Side-chain swaps in a nanobody against a predicted Eubacteriales transcriptional regulator

The target was a predicted transcriptional regulator from Eubacteriales, or possibly one domain of it.

Target sequence: MRVDRIYLIAKMAEKDMTLKRLCSITGVSRATLSAVRNGKKCSEDTGRKIAAALGVDVAEIVEMGE

Starting nanobody, numbered sequentially rather than by an antibody scheme: QVQLVESGGGLVQAGGSLRLSCAASGNIGDIGSVGWYRQTPGSQRELVATIIVEDGRFAGNTNYVDSVKGRFTISGDNAKNTVYLQMSSLKPEDTAVYYCNLLRPDKSLGRGVDYWGQGTQVTVSS

Here is the predicted structure of the unmutated complex.
Amino acid sequence: MRVDRIYLIAKMAEKDMTLKRLCSITGVSRATLSAVRNGKKCSEDTGRKIAAALGVDVAEIVEMGE
Amino acid sequence: QVQLVESGGGLVQAGGSLRLSCAASGNIGDIGSVGWYRQTPGSQRELVATIIVEDGRFAGNTNYVDSVKGRFTISGDNAKNTVYLQMSSLKPEDTAVYYCNLLRPDKSLGRGVDYWGQGTQVTVSS
Repeated sequence: MRVDRIYLIAKMAEKDMTLKRLCSITGVSRATLSAVRNGKKCSEDTGRKIAAALGVDVAEIVEMGE
Repeated sequence: QVQLVESGGGLVQAGGSLRLSCAASGNIGDIGSVGWYRQTPGSQRELVATIIVEDGRFAGNTNYVDSVKGRFTISGDNAKNTVYLQMSSLKPEDTAVYYCNLLRPDKSLGRGVDYWGQGTQVTVSS
């Protein structure tokens, strides 16, 4: 899947979710999360973990057309 | 390892209330996310609400999807190692199997892992 990086950045700011906290909650590496914010594809499992940590449904973070 | 057991489901009329419980056996970890999800036949599990685990406690931020805001409340009781979902003003469209989930880091895998309960059926009649 490809994450909507604009939505991700906005939601992280809204929730006061630093990259460090997101890494800590999800167990996803900082390198992977940085790549996702830069538009790299990730696994469905990684996407669900990011969404769970942000308290949103995974469908909300998926880039349109994915 | 962690095991999650949901309870509190049942049949209730529209407008009614239920409280779901998710009892955790084992160490929930220092940091993570506990969530309630629901699923109807033929659909994917959808998120309902989350509570963040901070410093080993259910004390972090709570979040709700729009369809349940103002009707559902997630909370935790650390003494009982249990997370609750208080459901009020129930509607027929809330009918689903409700699952509890814990997301936390796993040192041996070097990544985050999910633990899921078996689910509890909630049926809301009109």

All structures and effects on binding described here were computed, and none came from a laboratory measurement.

1. G32M was a predicted loss for binding relative to the starting design, which remained the reference, the best design so far. G32, in CDR1, had only grazed target I25, and with methionine there the nanobody could not be placed reliably on the target. The position may have lacked room for a side chain, or the loop may have needed glycine's flexibility.

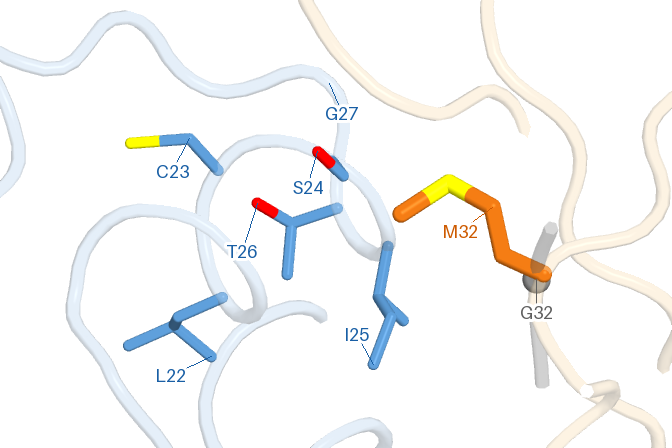
G32M laid onto the reference pose, with the old residue gray, the new one orange and target residues L22 to G27 blue. In every panel, a dashed line is a polar contact in that particular model; a bond that most other predictions lack is treated as absent in the text.

2. The S33R/R104F variant was expected to bind more weakly than the reference and was dropped. S33 in CDR1 had lightly touched target I25 and A52, while R104 in CDR3 had just reached I25. No dependable complex emerged. A long, charged arginine may have suited that nonpolar patch poorly, but the effects of the two swaps could not be separated.

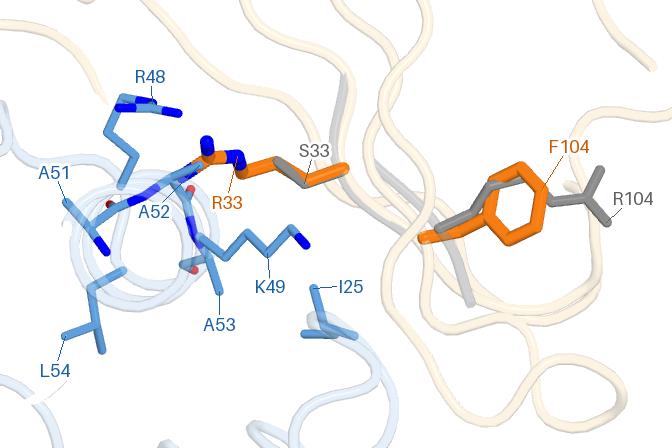
S33R/R104F superimposed on the reference pose, with target I25, R48, K49 and A51 to L54.

3. Variant S33Y was classed as lowering predicted affinity and was not kept. Tyrosine replaced the small serine beside target I25 and A52, and the binding geometry became uncertain. Its aromatic ring was plausibly too large for the space against these helical residues.

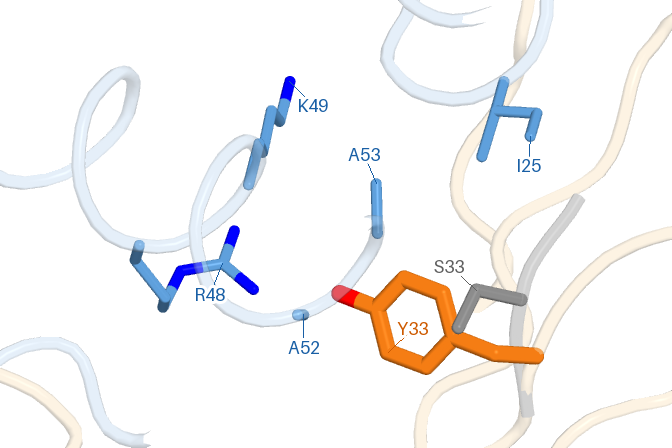
S33Y with target I25, R48, K49, A52 and A53.

4. T50H/G112Y counted as a setback for modelled binding, so the reference stood. T50 in CDR2 had rested against target G55, and the backbone of G112 in CDR3 had hydrogen-bonded to target K49 and the main chain of T26 and G27. The variant had no well-defined placement. Either new ring could have obstructed a close approach to the target.

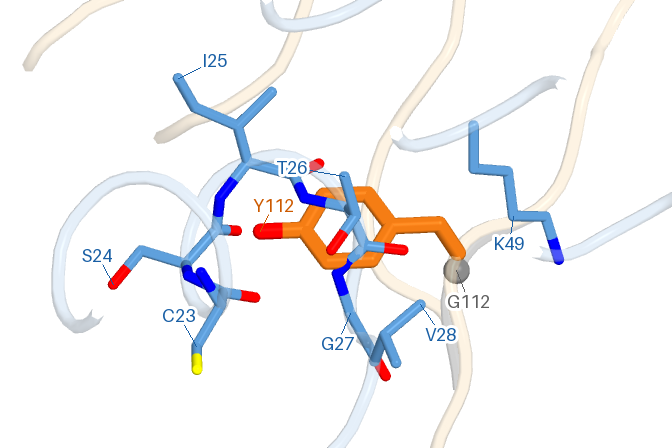
G112Y overlaid on the reference pose, with target C23 to V28 and K49.

5. The L103Y variant was predicted to show weaker binding than the reference and was set aside. L103 in CDR3 had packed against target T26 and K49, whereas the tyrosine variant gave no trustworthy arrangement. Leucine probably fitted the carbon-rich parts of those side chains better than a longer, rigid ring with a polar tip.

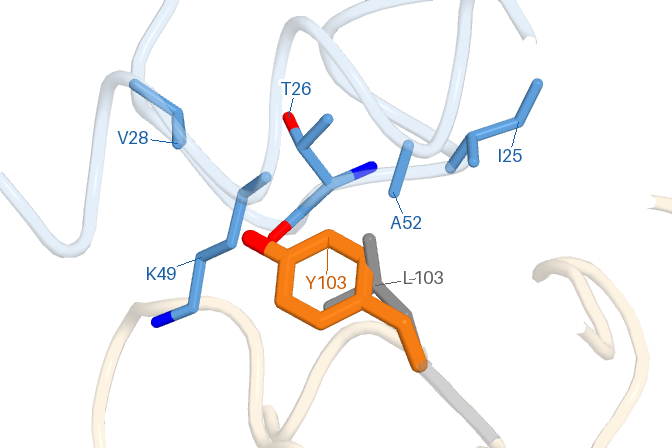
L103Y laid onto the reference pose, with target I25, T26, V28, K49 and A52.

6. Variant L103S/G112T was computed to be affinity-lowering and was discarded. It altered both the leucine lying against target T26 and K49 and the glycine bonded to the target backbone, leaving the complex unresolved. Serine offers less nonpolar surface and threonine restricts the main chain, so either swap could have been responsible.

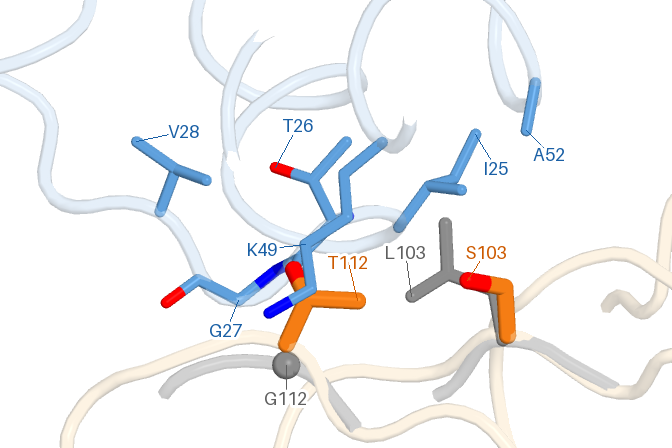
L103S/G112T superimposed on the reference pose, with target I25 to V28, K49 and A52.

7. I52V/V113Y came out as a loss for predicted binding and was not adopted. I52 in CDR2 had packed against target I25, and V113 in CDR3 had skimmed target K49. The variant could not be positioned with confidence. Shorter reach at position 52 and added bulk at 113 were both possible causes.

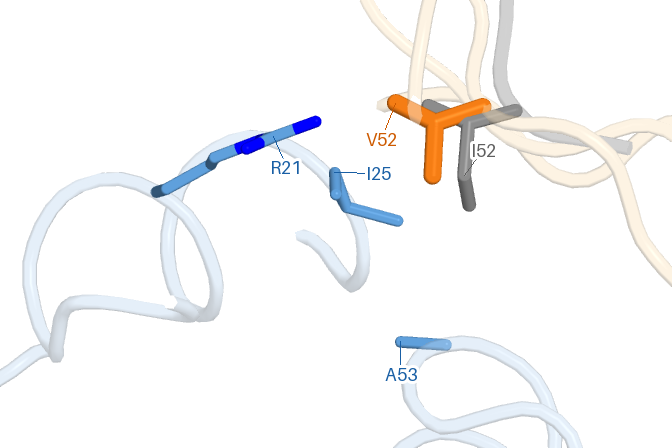
I52V with target R21, I25 and A53.

8. The P105A variant was expected to bind less well than the reference, so proline stayed. P105 in CDR3 had made only glancing contact with target S24, I25 and G27, yet the alanine variant lacked a reliable binding mode. Those contacts hardly explained the result; the proline ring may have helped shape the loop.

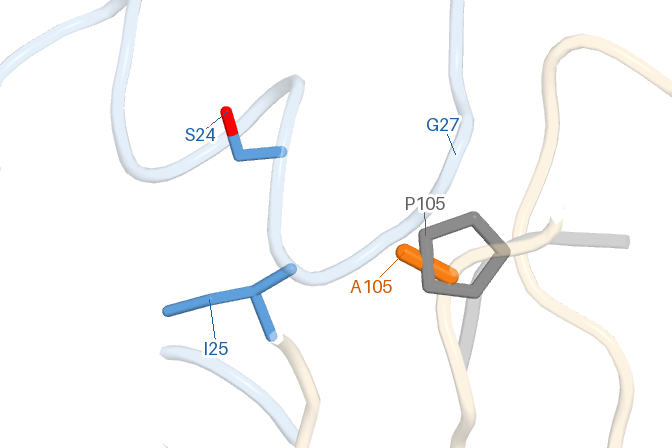
P105A overlaid on the reference pose, with target S24, I25 and G27.

9. Variant T50A was classed as reducing modelled affinity and was rejected. Threonine had lain against target G55, and trimming it to alanine left the nanobody's placement in doubt. Because glycine leaves the target backbone exposed, the binder may have needed threonine's volume to fill the space over it.

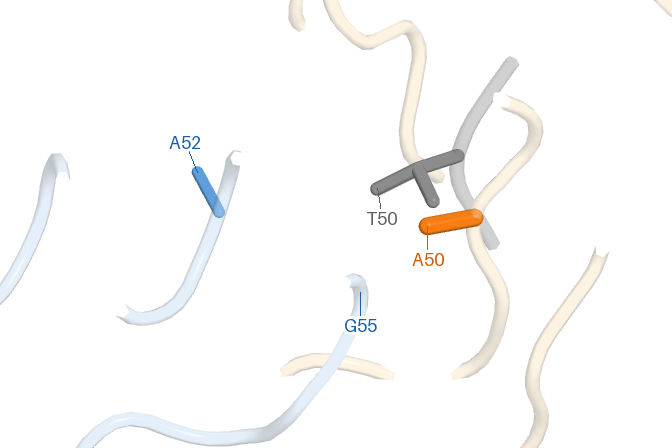
T50A with target A52 and G55.

10. S33V was a large predicted win for binding and became the new reference. Where serine had only brushed target I25 and A52, valine packed against them. A compact, branched, nonpolar side chain apparently filled this hydrophobic gap without the crowding suspected for tyrosine.

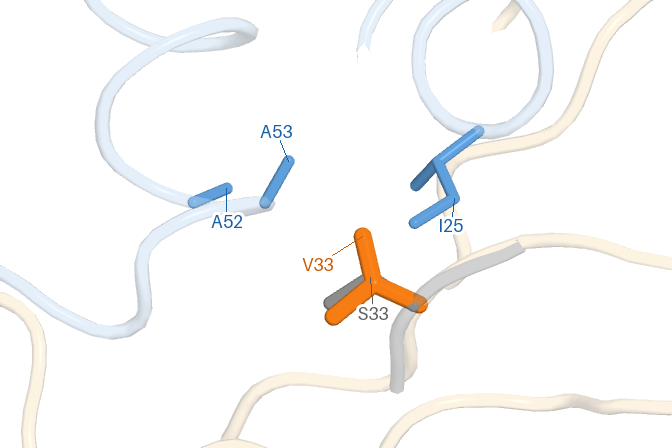
S33V with target I25, A52 and A53.

11. The G32A variant was predicted to bind far more weakly than the reference, which now carried S33V, and was dropped. Glycine's faint contact with target I25 gave way to no consistent contact. In CDR3, L103 also lost its packing on target T26, and G112 its backbone hydrogen bond to target G27. Together with G32M, this suggested that a side chain here disturbed how the nanobody sat on the target.

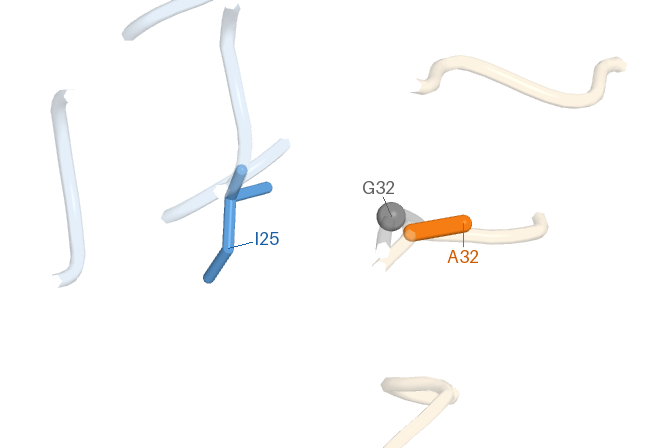
G32A with target I25.

12. Variant I52E was computed to lower affinity sharply and was not retained. In this reference, I52 had loosely touched target R21, I25 and A53. Glutamate formed a salt bridge with R21, the partner of binder E54 in the starting design. That pairing presumably failed to repay the cost of putting a charge beside nonpolar residues and near another acid.

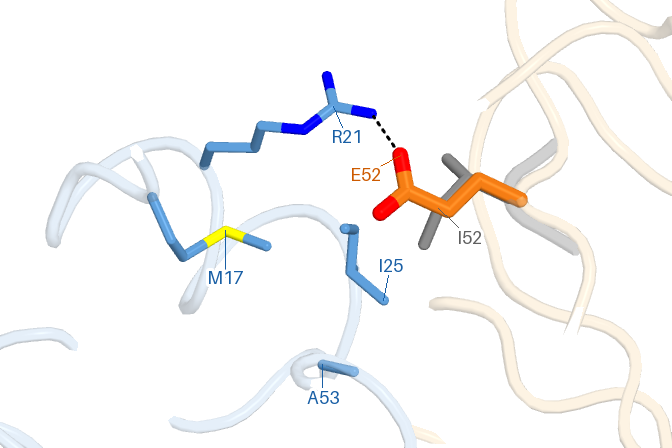
I52E with target M17, R21, I25 and A53.

13. I31D/R111K counted as a gain for modelled binding, and both swaps joined S33V in the reference. I31 in CDR1 had packed against target S24 and I25, whereas aspartate only grazed target R21 and S24. Position 111 in CDR3 stayed in marginal contact with target G27. The contacts did not explain the gain. A negative charge near R21 might have helped, but neither swap was tested alone.

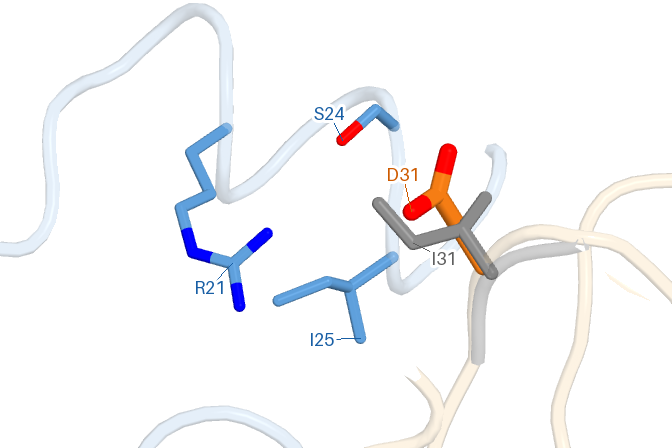
I31D with target R21, S24 and I25.

14. The T50S/P105V variant was expected to show much weaker binding than the reference and was discarded. Position 50 traded packing on target G55 for a hydrogen bond to the target A52 backbone, and packing at position 105 moved from target S24 and G27 to T26 and G27. Binder V33, V65 and W116 gained contact with target A53, V56 and R48, respectively. However, binder L47 stopped packing against target D57, and binder G112 lost its hydrogen bonds to target G27 and K49. The interface seemed to have shifted unfavorably, through either swap or both.

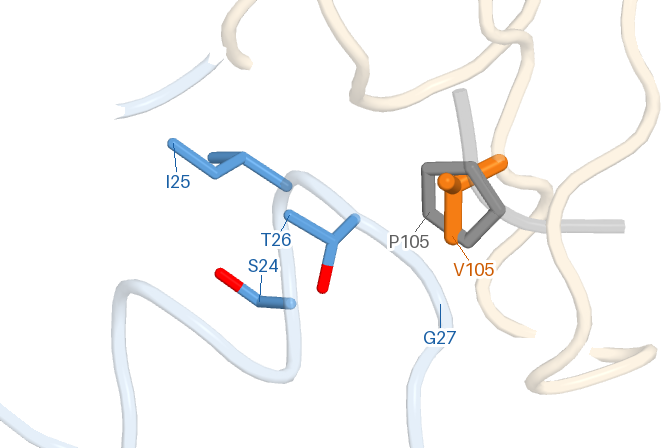
P105V with target S24, I25, T26 and G27.

15. Variant D114S was classed as strongly lowering predicted affinity, so aspartate stayed. D114 in CDR3 had formed a salt bridge with target R48 while lying near the like charge of target D45. With serine, no convincing complex was obtained. The attraction to R48 probably mattered more than any repulsion from D45.

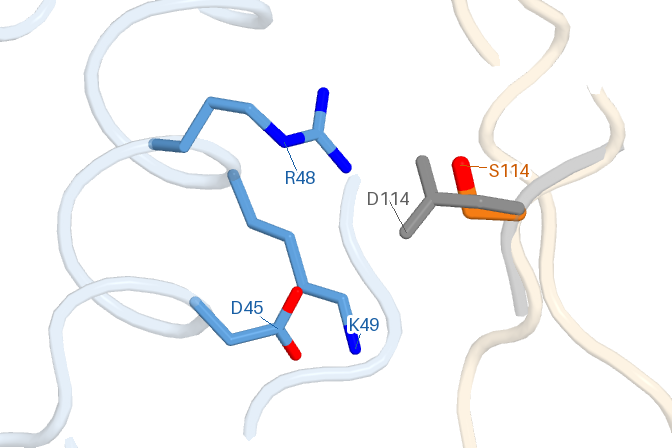
D114S laid onto the reference pose, with target D45, R48 and K49.

16. V33F was a heavy loss for computed binding, and valine was kept. Phenylalanine packed against target A52 and A53 instead of I25 and A52. Binder L47 and T50 also moved their packing to A52, from target D57 and G55 respectively, and T50 hydrogen-bonded to the A52 backbone. Binder G112 lost its bond to target G27. As with tyrosine, the ring appeared too bulky for the site.

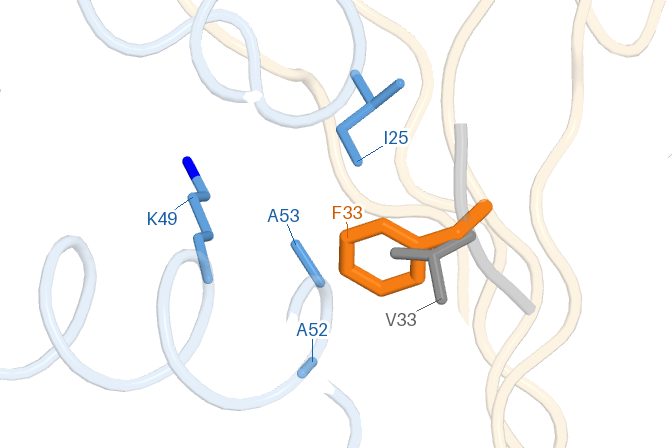
V33F with target I25, K49, A52 and A53.

17. The T50K/K111R variant was predicted to bind far less tightly than the reference and was set aside. T50 had covered target G55 and K111 had just reached target G27, but the variant's own contacts could not be established. Since earlier references had accommodated arginine at 111, the long, charged lysine at 50 was the likelier cause, although it was not isolated.

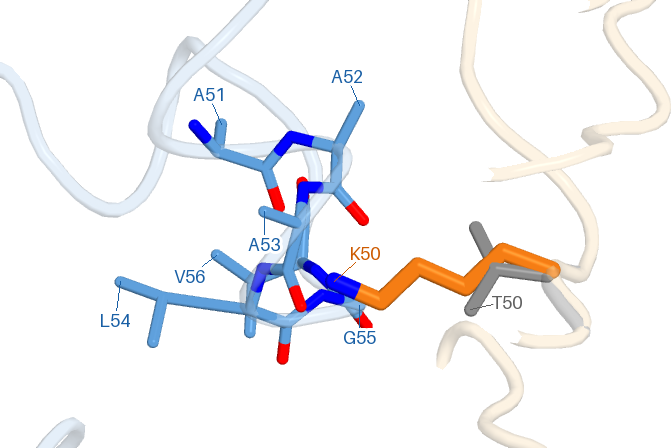
T50K superimposed on the reference pose, with target A51 to V56.

18. Variant E54L/G112N was modelled as greatly reducing affinity and was rejected. E54 in CDR2 had formed a salt bridge with target R21, and the G112 backbone had bonded to target G27 and K49. No reliable placement remained. Leucine could not supply the charge, and asparagine may have hindered the loop's close approach, but their contributions were unknown.

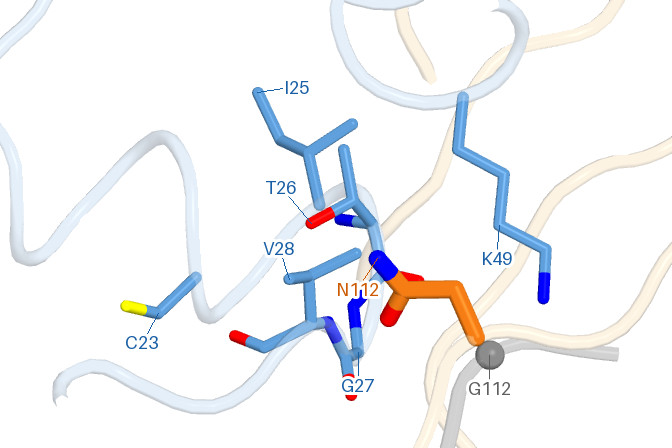
G112N overlaid on the reference pose, with target C23, I25 to V28 and K49.

19. T50N/D114E came out as a large predicted loss for binding, leaving the reference unchanged. Asparagine hydrogen-bonded to the target A52 backbone instead of packing on G55. Glutamate remained near target D45 but lacked the salt bridge to R48. In the framework, Y37 lost its hydrogen bond to target R48, and L47 its packing on target D57. Keeping the charge at 114 thus did not preserve the network here, though either swap could have disrupted it.

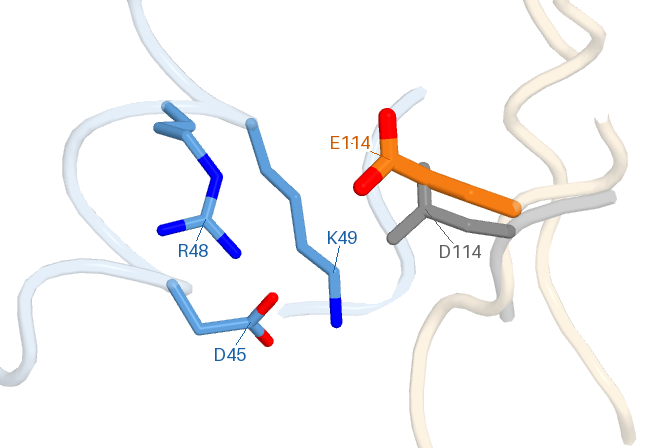
D114E with target D45, R48 and K49.

The best design overall was I31D/S33V/R111K, from variant 13. It was predicted to bind far better than the starting nanobody, and its interface was modelled with confidence.

Final sequence: QVQLVESGGGLVQAGGSLRLSCAASGNIGDDGVVGWYRQTPGSQRELVATIIVEDGRFAGNTNYVDSVKGRFTISGDNAKNTVYLQMSSLKPEDTAVYYCNLLRPDKSLGKGVDYWGQGTQVTVSS

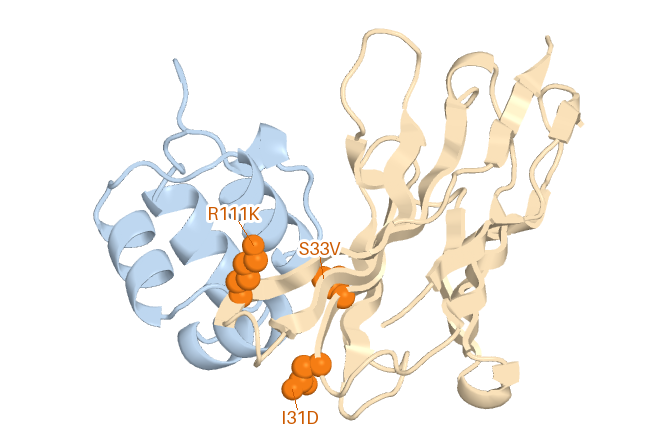
The whole final complex, with the target pale blue, the nanobody pale orange and the I31D, S33V and R111K side chains as orange spheres.

The predictions favored compact aliphatic side chains against the target's helices. The clearest case was binder position 33, where valine lay against target I25 and A52; serine seemed too small or polar, and aromatic rings too large. Binder I52 on target I25 and binder L103 on target T26 and K49 extended this nonpolar surface. Next to them, the predictions favored proline at 105, against target S24 and G27, and glycine at 32, despite its minimal contact. Binder G112 supplied backbone hydrogen bonds to target G27 and K49. Every variant that replaced it fared worse, although each carried a second swap.

At the target loop from G55 to D57, the preferred arrangement used binder T50 with framework residues L47 and N63. L47 lay along the loop and made a backbone hydrogen bond to D57, while N63 touched G55 and hydrogen-bonded to target K15. Acidic side chains met the target's arginines: binder E54 paired with R21, and binder D114 with R48, which also bonded to framework Y37. Binder D31 and K111 were supported only as a pair.

The predictions argued against aromatic rings at binder position 33, tyrosine at 103, a side chain at 32, an acid at 52, and the removal of T50, P105 or D114. They also cautioned against judging a swap by its new contacts. The salt bridge from position 52 to target R21 and the hydrogen bond from position 50 to target A52 both appeared in variants expected to bind much more weakly. The favored binder filled the small hydrophobic gap at target I25 and A52 while keeping its contacts with the target's loops at G27 and G55 to D57.